# Designing a minibinder for the Culicoides protein CSON001333

Target, CSON001333: MLKLILIFIFAFVCSDNQVQGYIVGGCNFNYYAPLLVSVPSTGFTISEQTCGLLIPKETFKEQPFVYFPNALDNVEYTIVMVDPDQPSLPAGTHYLHWILSNIPGYILKTGLGYNVGTTIKDYVPPNPPECSGSHRFIFLVYEQHRVPLRIPIPADRLGFSLSTWLRSIEPFGSMYGPVATVEFLSKY

Starting binder: SDFLEIVSRLSAEERKRVYENLREFFLDNDQALPPGDDSSERVALHLERARRLNGEAPARILAAV

A model of the two together, with the target as the first chain:
Amino acid sequence: MLKLILIFIFAFVCSDNQVQGYIVGGCNFNYYAPLLVSVPSTGFTISEQTCGLLIPKETFKEQPFVYFPNALDNVEYTIVMVDPDQPSLPAGTHYLHWILSNIPGYILKTGLGYNVGTTIKDYVPPNPPECSGSHRFIFLVYEQHRVPLRIPIPADRLGFSLSTWLRSIEPFGSMYGPVATVEFLSKY
Amino acid sequence: SDFLEIVSRLSAEERKRVYENLREFFLDNDQALPPGDDSSERVALHLERARRLNGEAPARILAAV
């Protein structure tokens, strides 16, 4: 009876075989410059010390503030947030959570704690599905070259190809990076 | 790295072609490398990074020169 109860309880435990996609970076501070991402209302900051932690999904319920101390004053930046671990996505695609472009470097460099820029895709907080395991939520900072840029608005969040979107920015090769990345993990 | 010695034997033109192949590879992996950053040290670094992502990538990138 106890073994059957344990088997029944274990049968309700979710499978987490749904890890998809490749993204370089996350918490590689030997390669990438320092980046801090904060949600003031929850008091959490992603830093070198907290990068890659498993945290409650509610911690990032609001659009975060981004501090990039190595930002160049007279350069503009793009922030992208993605989840590569959504189930049933084609390889190399992601769920798109956020794109904020045309951010002046002095804003990011000074740590003023606000994002001034052009919203290309509105912030959607983490909402990993039940039975999908832990998801990586990855912030990427890109440096913009050649102004003005034509930055396309992605039609869809699900199945978002970051590589295809980067190729679509005009002029071609006018955005590079990521120059910094951080991540956190969350689950249902 | 192993790659610095290999890359140092390339002509400047060959090294530029290898760097453009690296830019294509990394763009397919969500990374946009800056144009023209093709010193032997930078190319060798990116070949090592490519190897970490896909162990066969450096051979394909170098062979296309």

All structures and binding outcomes here are computational predictions, and none has been measured.

## Helix 2 and the adjoining loop

Problem: In step 1, what happens when the binder's Asp28 changes to Glu and Ala32 to Thr?

Solution: The pair scores below the starting design, which remains the template, the best design so far. In the template, Asp28 in helix 2 forms a salt bridge with target Arg167, and Ala32 in the loop shares a backbone hydrogen bond with target Gly177. The variant cannot be placed reliably on the target. Glu's extra length or Thr's branching might disturb these contacts, but the effects cannot be separated.

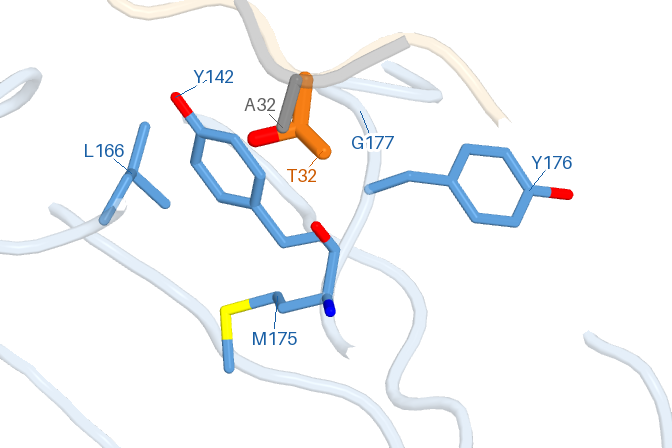
Ala32 to Thr, overlaid on the template's pose near target Tyr176 and Gly177, with the old side chain gray, the new one orange and target residues blue. In every panel, a dashed line is a polar contact in that particular model; only those that persist from model to model count as bonds in the text.

Problem: Step 2 changes Asn29 to Tyr in the binder's helix 2. How does it fare?

Solution: It is predicted to bind worse. Asn29 has no lasting contact with the target, yet with Tyr the binding position becomes uncertain. Lost contacts cannot explain this, though the ring may lack room among its present neighbors.

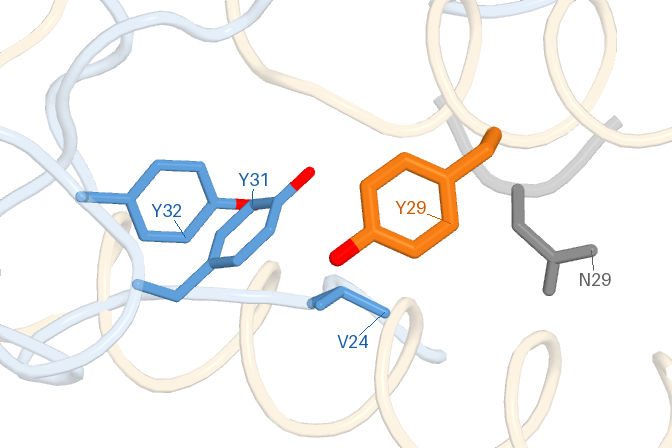
Asn29 to Tyr, overlaid on the template's pose near target Val24, Tyr31 and Tyr32.

Problem: What follows in step 3 from changing the binder's Glu24 to Arg and Leu27 to Ser?

Solution: Together they are predicted to destabilize the complex. Both sit in helix 2, where Glu24 forms a salt bridge with target Arg167 and Leu27 rests against target Leu166, Arg167 and Phe172. No dependable arrangement emerges for the variant. Arg would bring like charges together, while Ser offers little nonpolar surface, so either could be responsible.

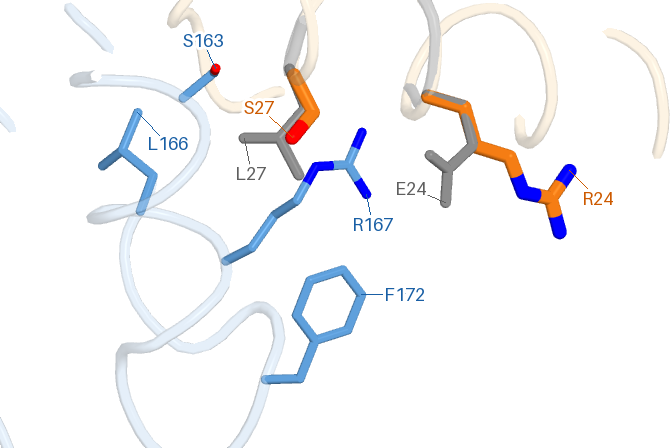
Leu27 to Ser and Glu24 to Arg, overlaid on the template's pose near target Leu166, Arg167 and Phe172.

Problem: Step 4 takes the binder's Glu24 to Asp and Leu33 to Asn. What is the effect?

Solution: The combination is predicted to diminish binding, and its placement is unclear. Asp keeps the charge of Glu24 but may be too short to reach target Arg167. Leu33, in the loop, only grazes target Tyr176, so any cost of Asn there is harder to explain.

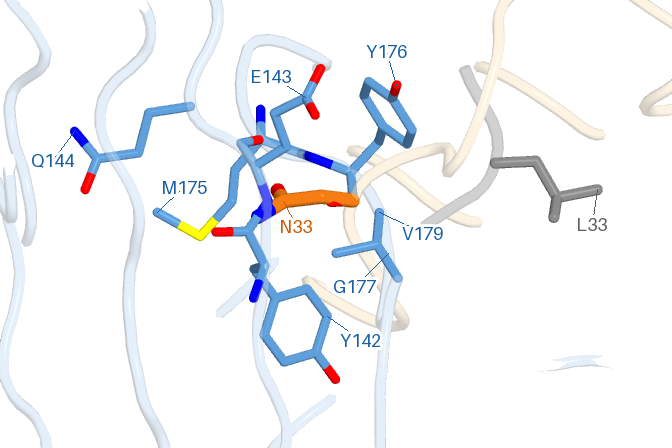
Leu33 to Asn, overlaid on the template's pose near target Met175, Tyr176 and Gly177.

## Around binder positions 27 and 30

Problem: How does the binder respond in step 5 to changing Asp30 to Leu?

Solution: The change is predicted to be harmful. In the loop, Asp30 hydrogen bonds to target His94 and the backbone of target Ser163, lies against target Leu162, and bonds through its own backbone to target Tyr142. The Leu variant has no clear binding position. Its larger side chain cannot form hydrogen bonds and may crowd the site.

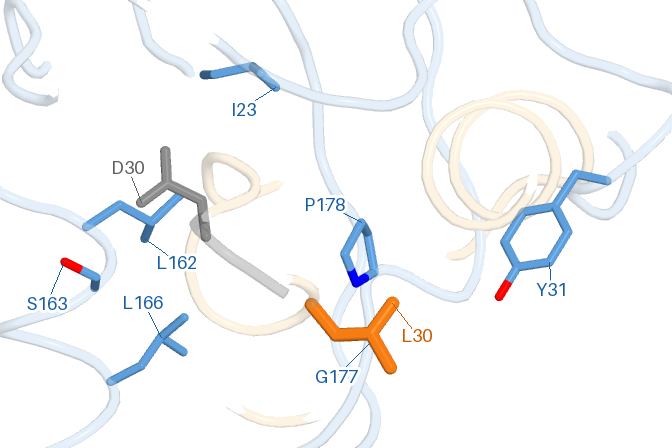
Asp30 to Leu, overlaid on the template's pose near target Leu162, Ser163 and Leu166.

Problem: In step 6, the binder's Leu27 becomes Arg and Asp28 becomes Pro. Where does that leave it?

Solution: It scores below the template, without a trustworthy pose. Arg would put a positive charge where Leu27 meets target Leu166, Arg167 and Phe172. Pro cannot supply Asp28's salt bridge to Arg167 and may distort helix 2. Both are plausible causes.

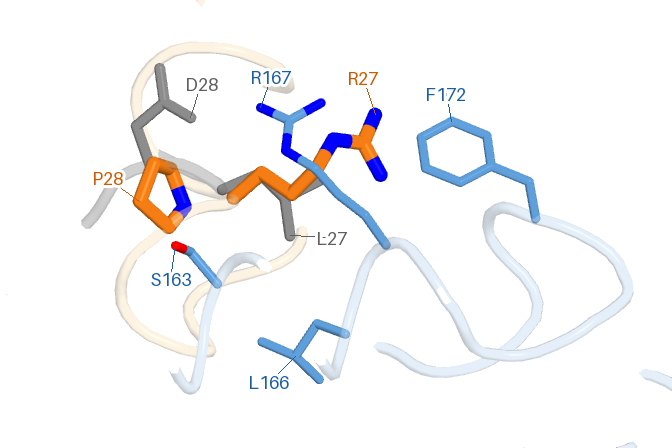
Leu27 to Arg and Asp28 to Pro, overlaid on the template's pose near target Leu166, Arg167 and Phe172.

Problem: What about Leu27 to Tyr with Asp30 to Ile, the binder changes in step 7?

Solution: This variant is predicted to bind worse, and how it sits is unresolved. Tyr may be too large for Leu27's place beside target Phe172. Ile swaps Asp30's hydrogen-bonding side chain for a branched, nonpolar one. Neither can be singled out.

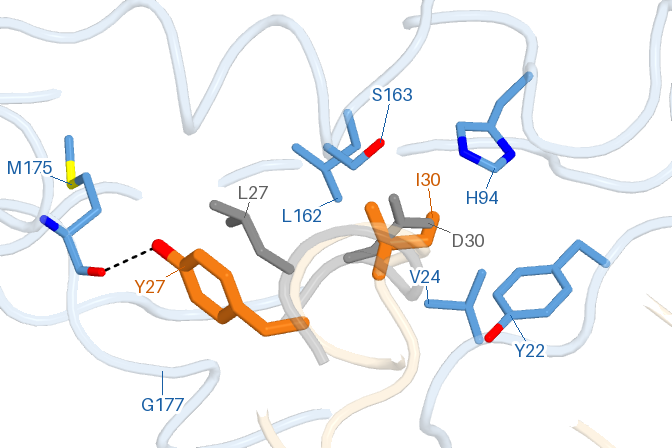
Asp30 to Ile and Leu27 to Tyr, with target residues including His94, Leu162 and Ser163.

Problem: Step 8 changes the binder's Asp30 to Tyr alone. What results?

Solution: Tyr is predicted to destabilize the complex, leaving no reliable pose. Its hydroxyl can form hydrogen bonds, but sits too far out to copy Asp30's likely geometry with target His94 and Ser163. Together with Leu, this suggests the site tolerates bulk poorly.

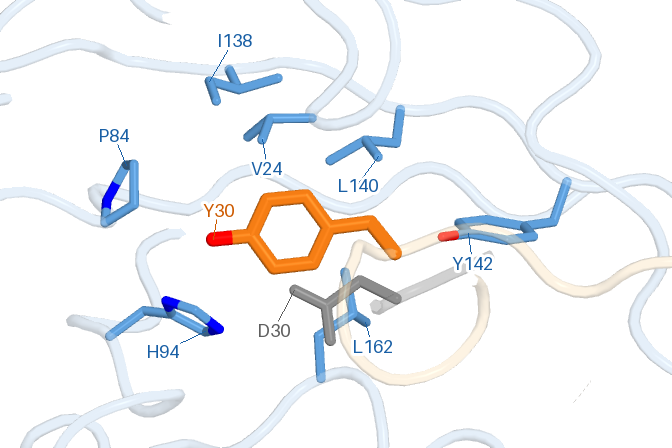
Asp30 to Tyr, with target His94, Tyr142 and Leu162.

Problem: How do the binder changes Leu27 to His and Arg49 to Trp perform in step 9?

Solution: They are predicted to be harmful as a pair, and the variant's position is uncertain. His is more polar than Leu27 and may suit target Leu166 and Phe172 less well. Arg49, in helix 3, both leans on and hydrogen bonds to target Tyr31, a combination that rigid Trp might not reproduce.

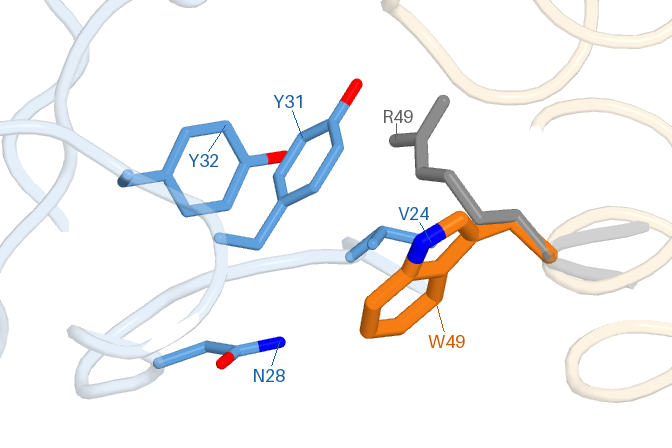
Arg49 to Trp, overlaid on the template's pose near target Tyr31 and Tyr32.

## The loop and its flanking helices

Problem: Step 10 changes the binder's Glu24 to Gln and Pro35 to Ala. What is predicted?

Solution: The variant scores below the template and cannot be positioned with confidence. Gln keeps Glu24's shape but lacks the charge for a salt bridge with target Arg167. Pro35 has no consistent target contact in this template, though replacing it could loosen the loop.

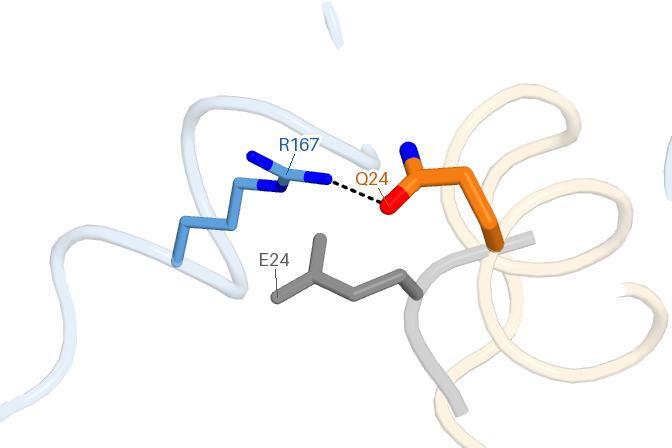
Glu24 to Gln, with target Arg167.

Problem: In step 11, what comes of taking the binder's Glu24 to Met and Asp30 to Ile?

Solution: These changes are predicted to diminish binding, again with an unresolved pose. Met cannot pair its charge with target Arg167, having none, and Ile cannot make Asp30's side-chain hydrogen bonds. The cost could come from either position or both.

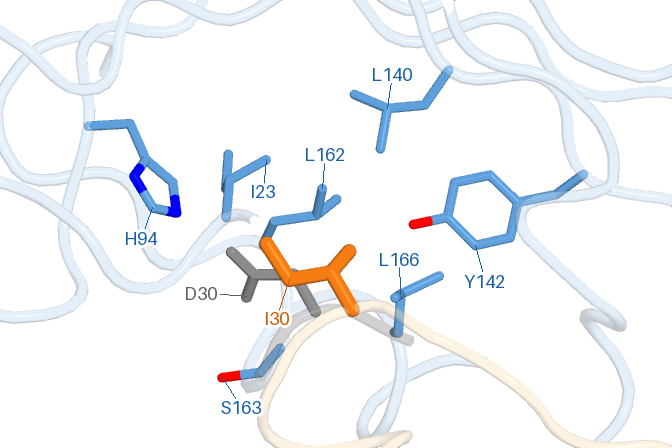
Asp30 to Ile, with target His94, Tyr142, Leu162 and Ser163.

Problem: What does Leu33 to Gln do in the binder's loop in step 12?

Solution: It is predicted to bind worse, with no settled placement. Leu33's faint contact with target Tyr176 hardly explains that. Since the variant carrying Asn here also fell short, Leu may help hold the loop in shape.

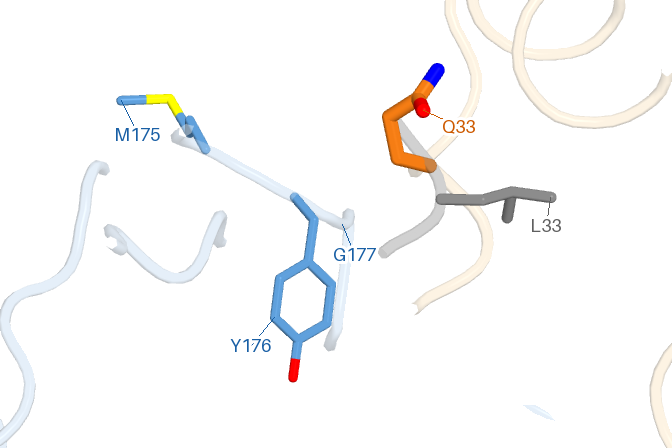
Leu33 to Gln, overlaid on the template's pose near target Met175, Tyr176 and Gly177.

Problem: Step 13 changes Ala12 to Pro in the binder's helix 2. Does it matter?

Solution: The change is predicted to be harmful, and the pose becomes unreliable. Ala12 makes no persistent target contact, so the interface offers no explanation. Pro restricts the backbone and might alter the binder's fold.

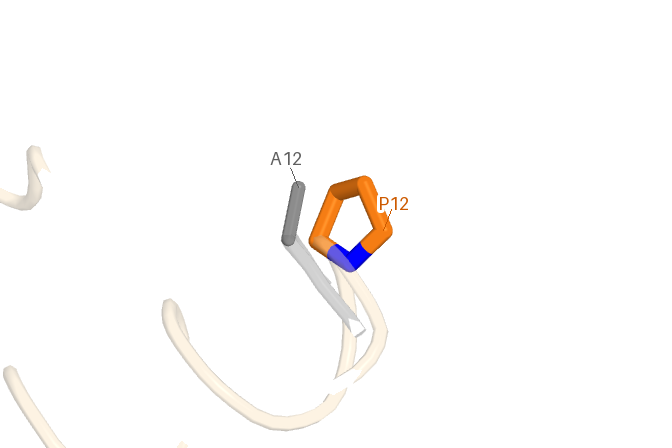
Ala12 to Pro, with no target residue close enough to draw.

Problem: How does step 14, Leu53 to Arg in the binder's helix 3, compare with the template?

Solution: It scores lower. Leu53 makes a nonpolar contact with target Val24, while the Arg variant has no well-defined position. A long, charged side chain is probably a poor partner for valine.

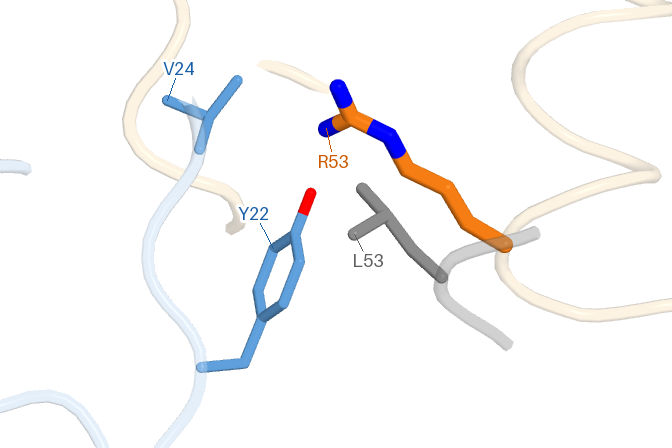
Leu53 to Arg, with target Tyr22 and Val24.

Problem: What is the effect of changing the binder's Ala32 to Lys in step 15?

Solution: Lys is predicted to destabilize the complex, and its placement is in doubt. Ala32 bonds to target Gly177 backbone to backbone, which Lys could do in principle. However, that close approach may leave little room for a larger side chain, which would also fit the Thr variant in step 1.

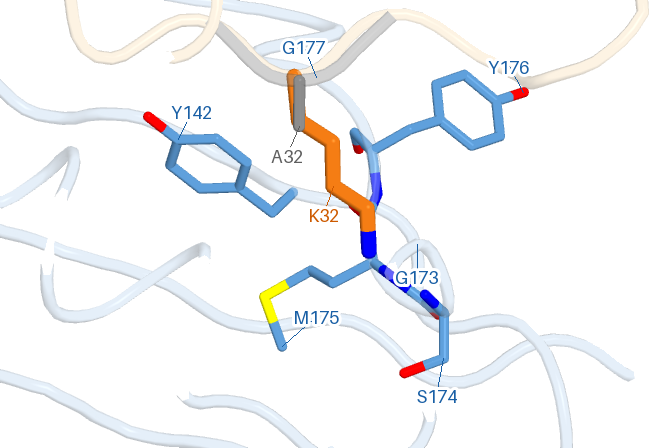
Ala32 to Lys, overlaid on the template's pose near target Met175, Tyr176 and Gly177.

## Where helix 2 meets the loop

Problem: Step 16 combines the binder changes Asn29 to Tyr and Asp30 to Gly. How does it fare?

Solution: The pair is predicted to boost binding and becomes the new template. Where Asn29 had no regular partner, Tyr29 lies against target Tyr22 and Val24. Gly30 gives up Asp's contacts with target His94, Leu162 and Ser163 but keeps the backbone hydrogen bond to target Tyr142. The binder's Gln31 also gains a hydrogen bond to the backbone of target Val24.

Tyr29 alone scored below the same template in step 2, so its value depends on context. Gly may supply the room or flexibility that lets the ring settle. Gly30 was never tried alone, so the credit belongs to the pair.

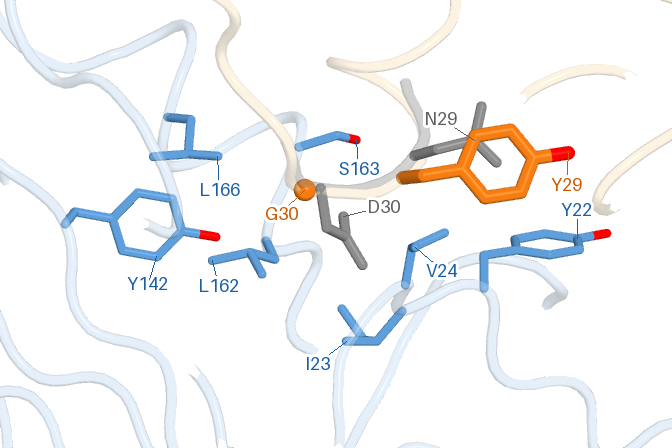
Asp30 to Gly and Asn29 to Tyr, with target Tyr22, Val24 and Tyr142.

Problem: Step 17 changes Gln31 to Glu in the loop of this template. What happens?

Solution: The variant is predicted to bind far better, and the change is kept. Gln31 hydrogen bonded to target Tyr32 and the backbone of target Val24, and touched target Pro178. Glu31 keeps the Tyr32 and Pro178 contacts, rests against Val24 instead of bonding to it, and adds a hydrogen bond to target Tyr31. Its carboxylate is a strong acceptor, which probably suits the two tyrosine hydroxyls.

Contacts shift elsewhere too. In the binder's helix 3, Leu45 and His46 now meet target Tyr31, and Arg49 gains a hydrogen bond to target Tyr32. Binder Tyr29 and Leu53 lose their packing against target Val24. The large gain may reflect this wider adjustment as well as the new bond.

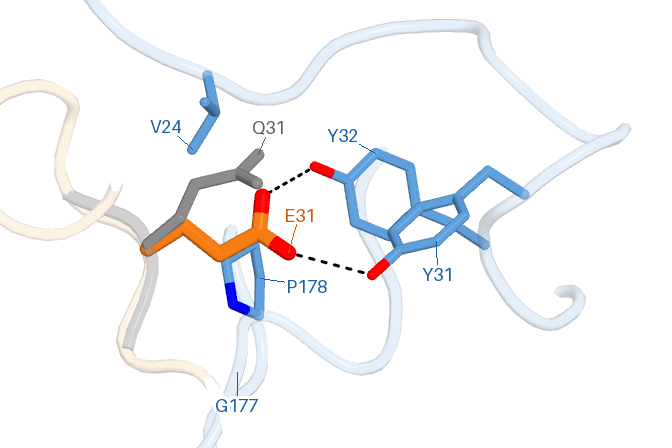
Gln31 to Glu, with target Val24, Tyr31, Tyr32 and Pro178.

## The whole interface

The best design carries Asn29 to Tyr, Asp30 to Gly and Gln31 to Glu. It scores far above the start, and its interface is predicted with confidence.

Final binder: SDFLEIVSRLSAEERKRVYENLREFFLDYGEALPPGDDSSERVALHLERARRLNGEAPARILAAV

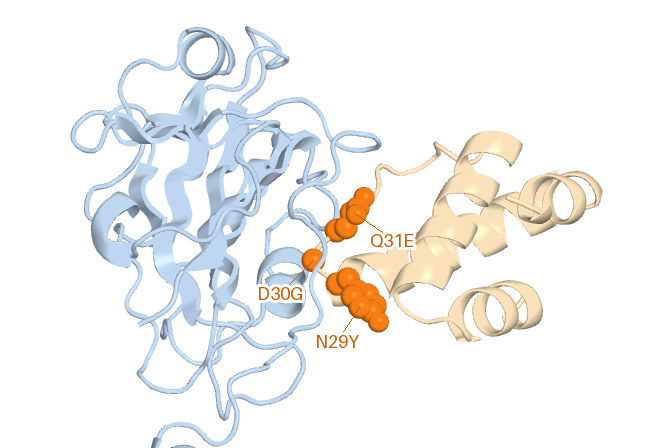
The final complex, with the target pale blue, the binder pale orange and side chains that differ from the start shown as orange spheres.

## What this target wants

Along helix 2, the predictions favor acidic Glu24 and Asp28 facing target Arg167, with nonpolar Leu27 against target Leu166 and Phe172. These positions were changed only in pairs, so their individual importance remains inferred.

Where the helix meets the loop, they favor aromatic Tyr29 against target Tyr22, together with tiny Gly30, whose backbone bonds to target Tyr142. The clearest single predicted gain comes from acidic Glu31, bonded to target Tyr31 and Tyr32. Small Ala32 holds a backbone bond to target Gly177, and Pro34 and Pro35 rest on target Tyr176. From helix 3, Leu45, His46 and Arg49 gather around target Tyr31.

The predictions argue against bulky side chains at binder positions 30 and 32, Tyr29 while Asp30 remains, and removing the acids that face target Arg167. They also disfavor polar replacements for Leu33, Arg at 53 and Pro at 12, so even positions with little target contact deserve care.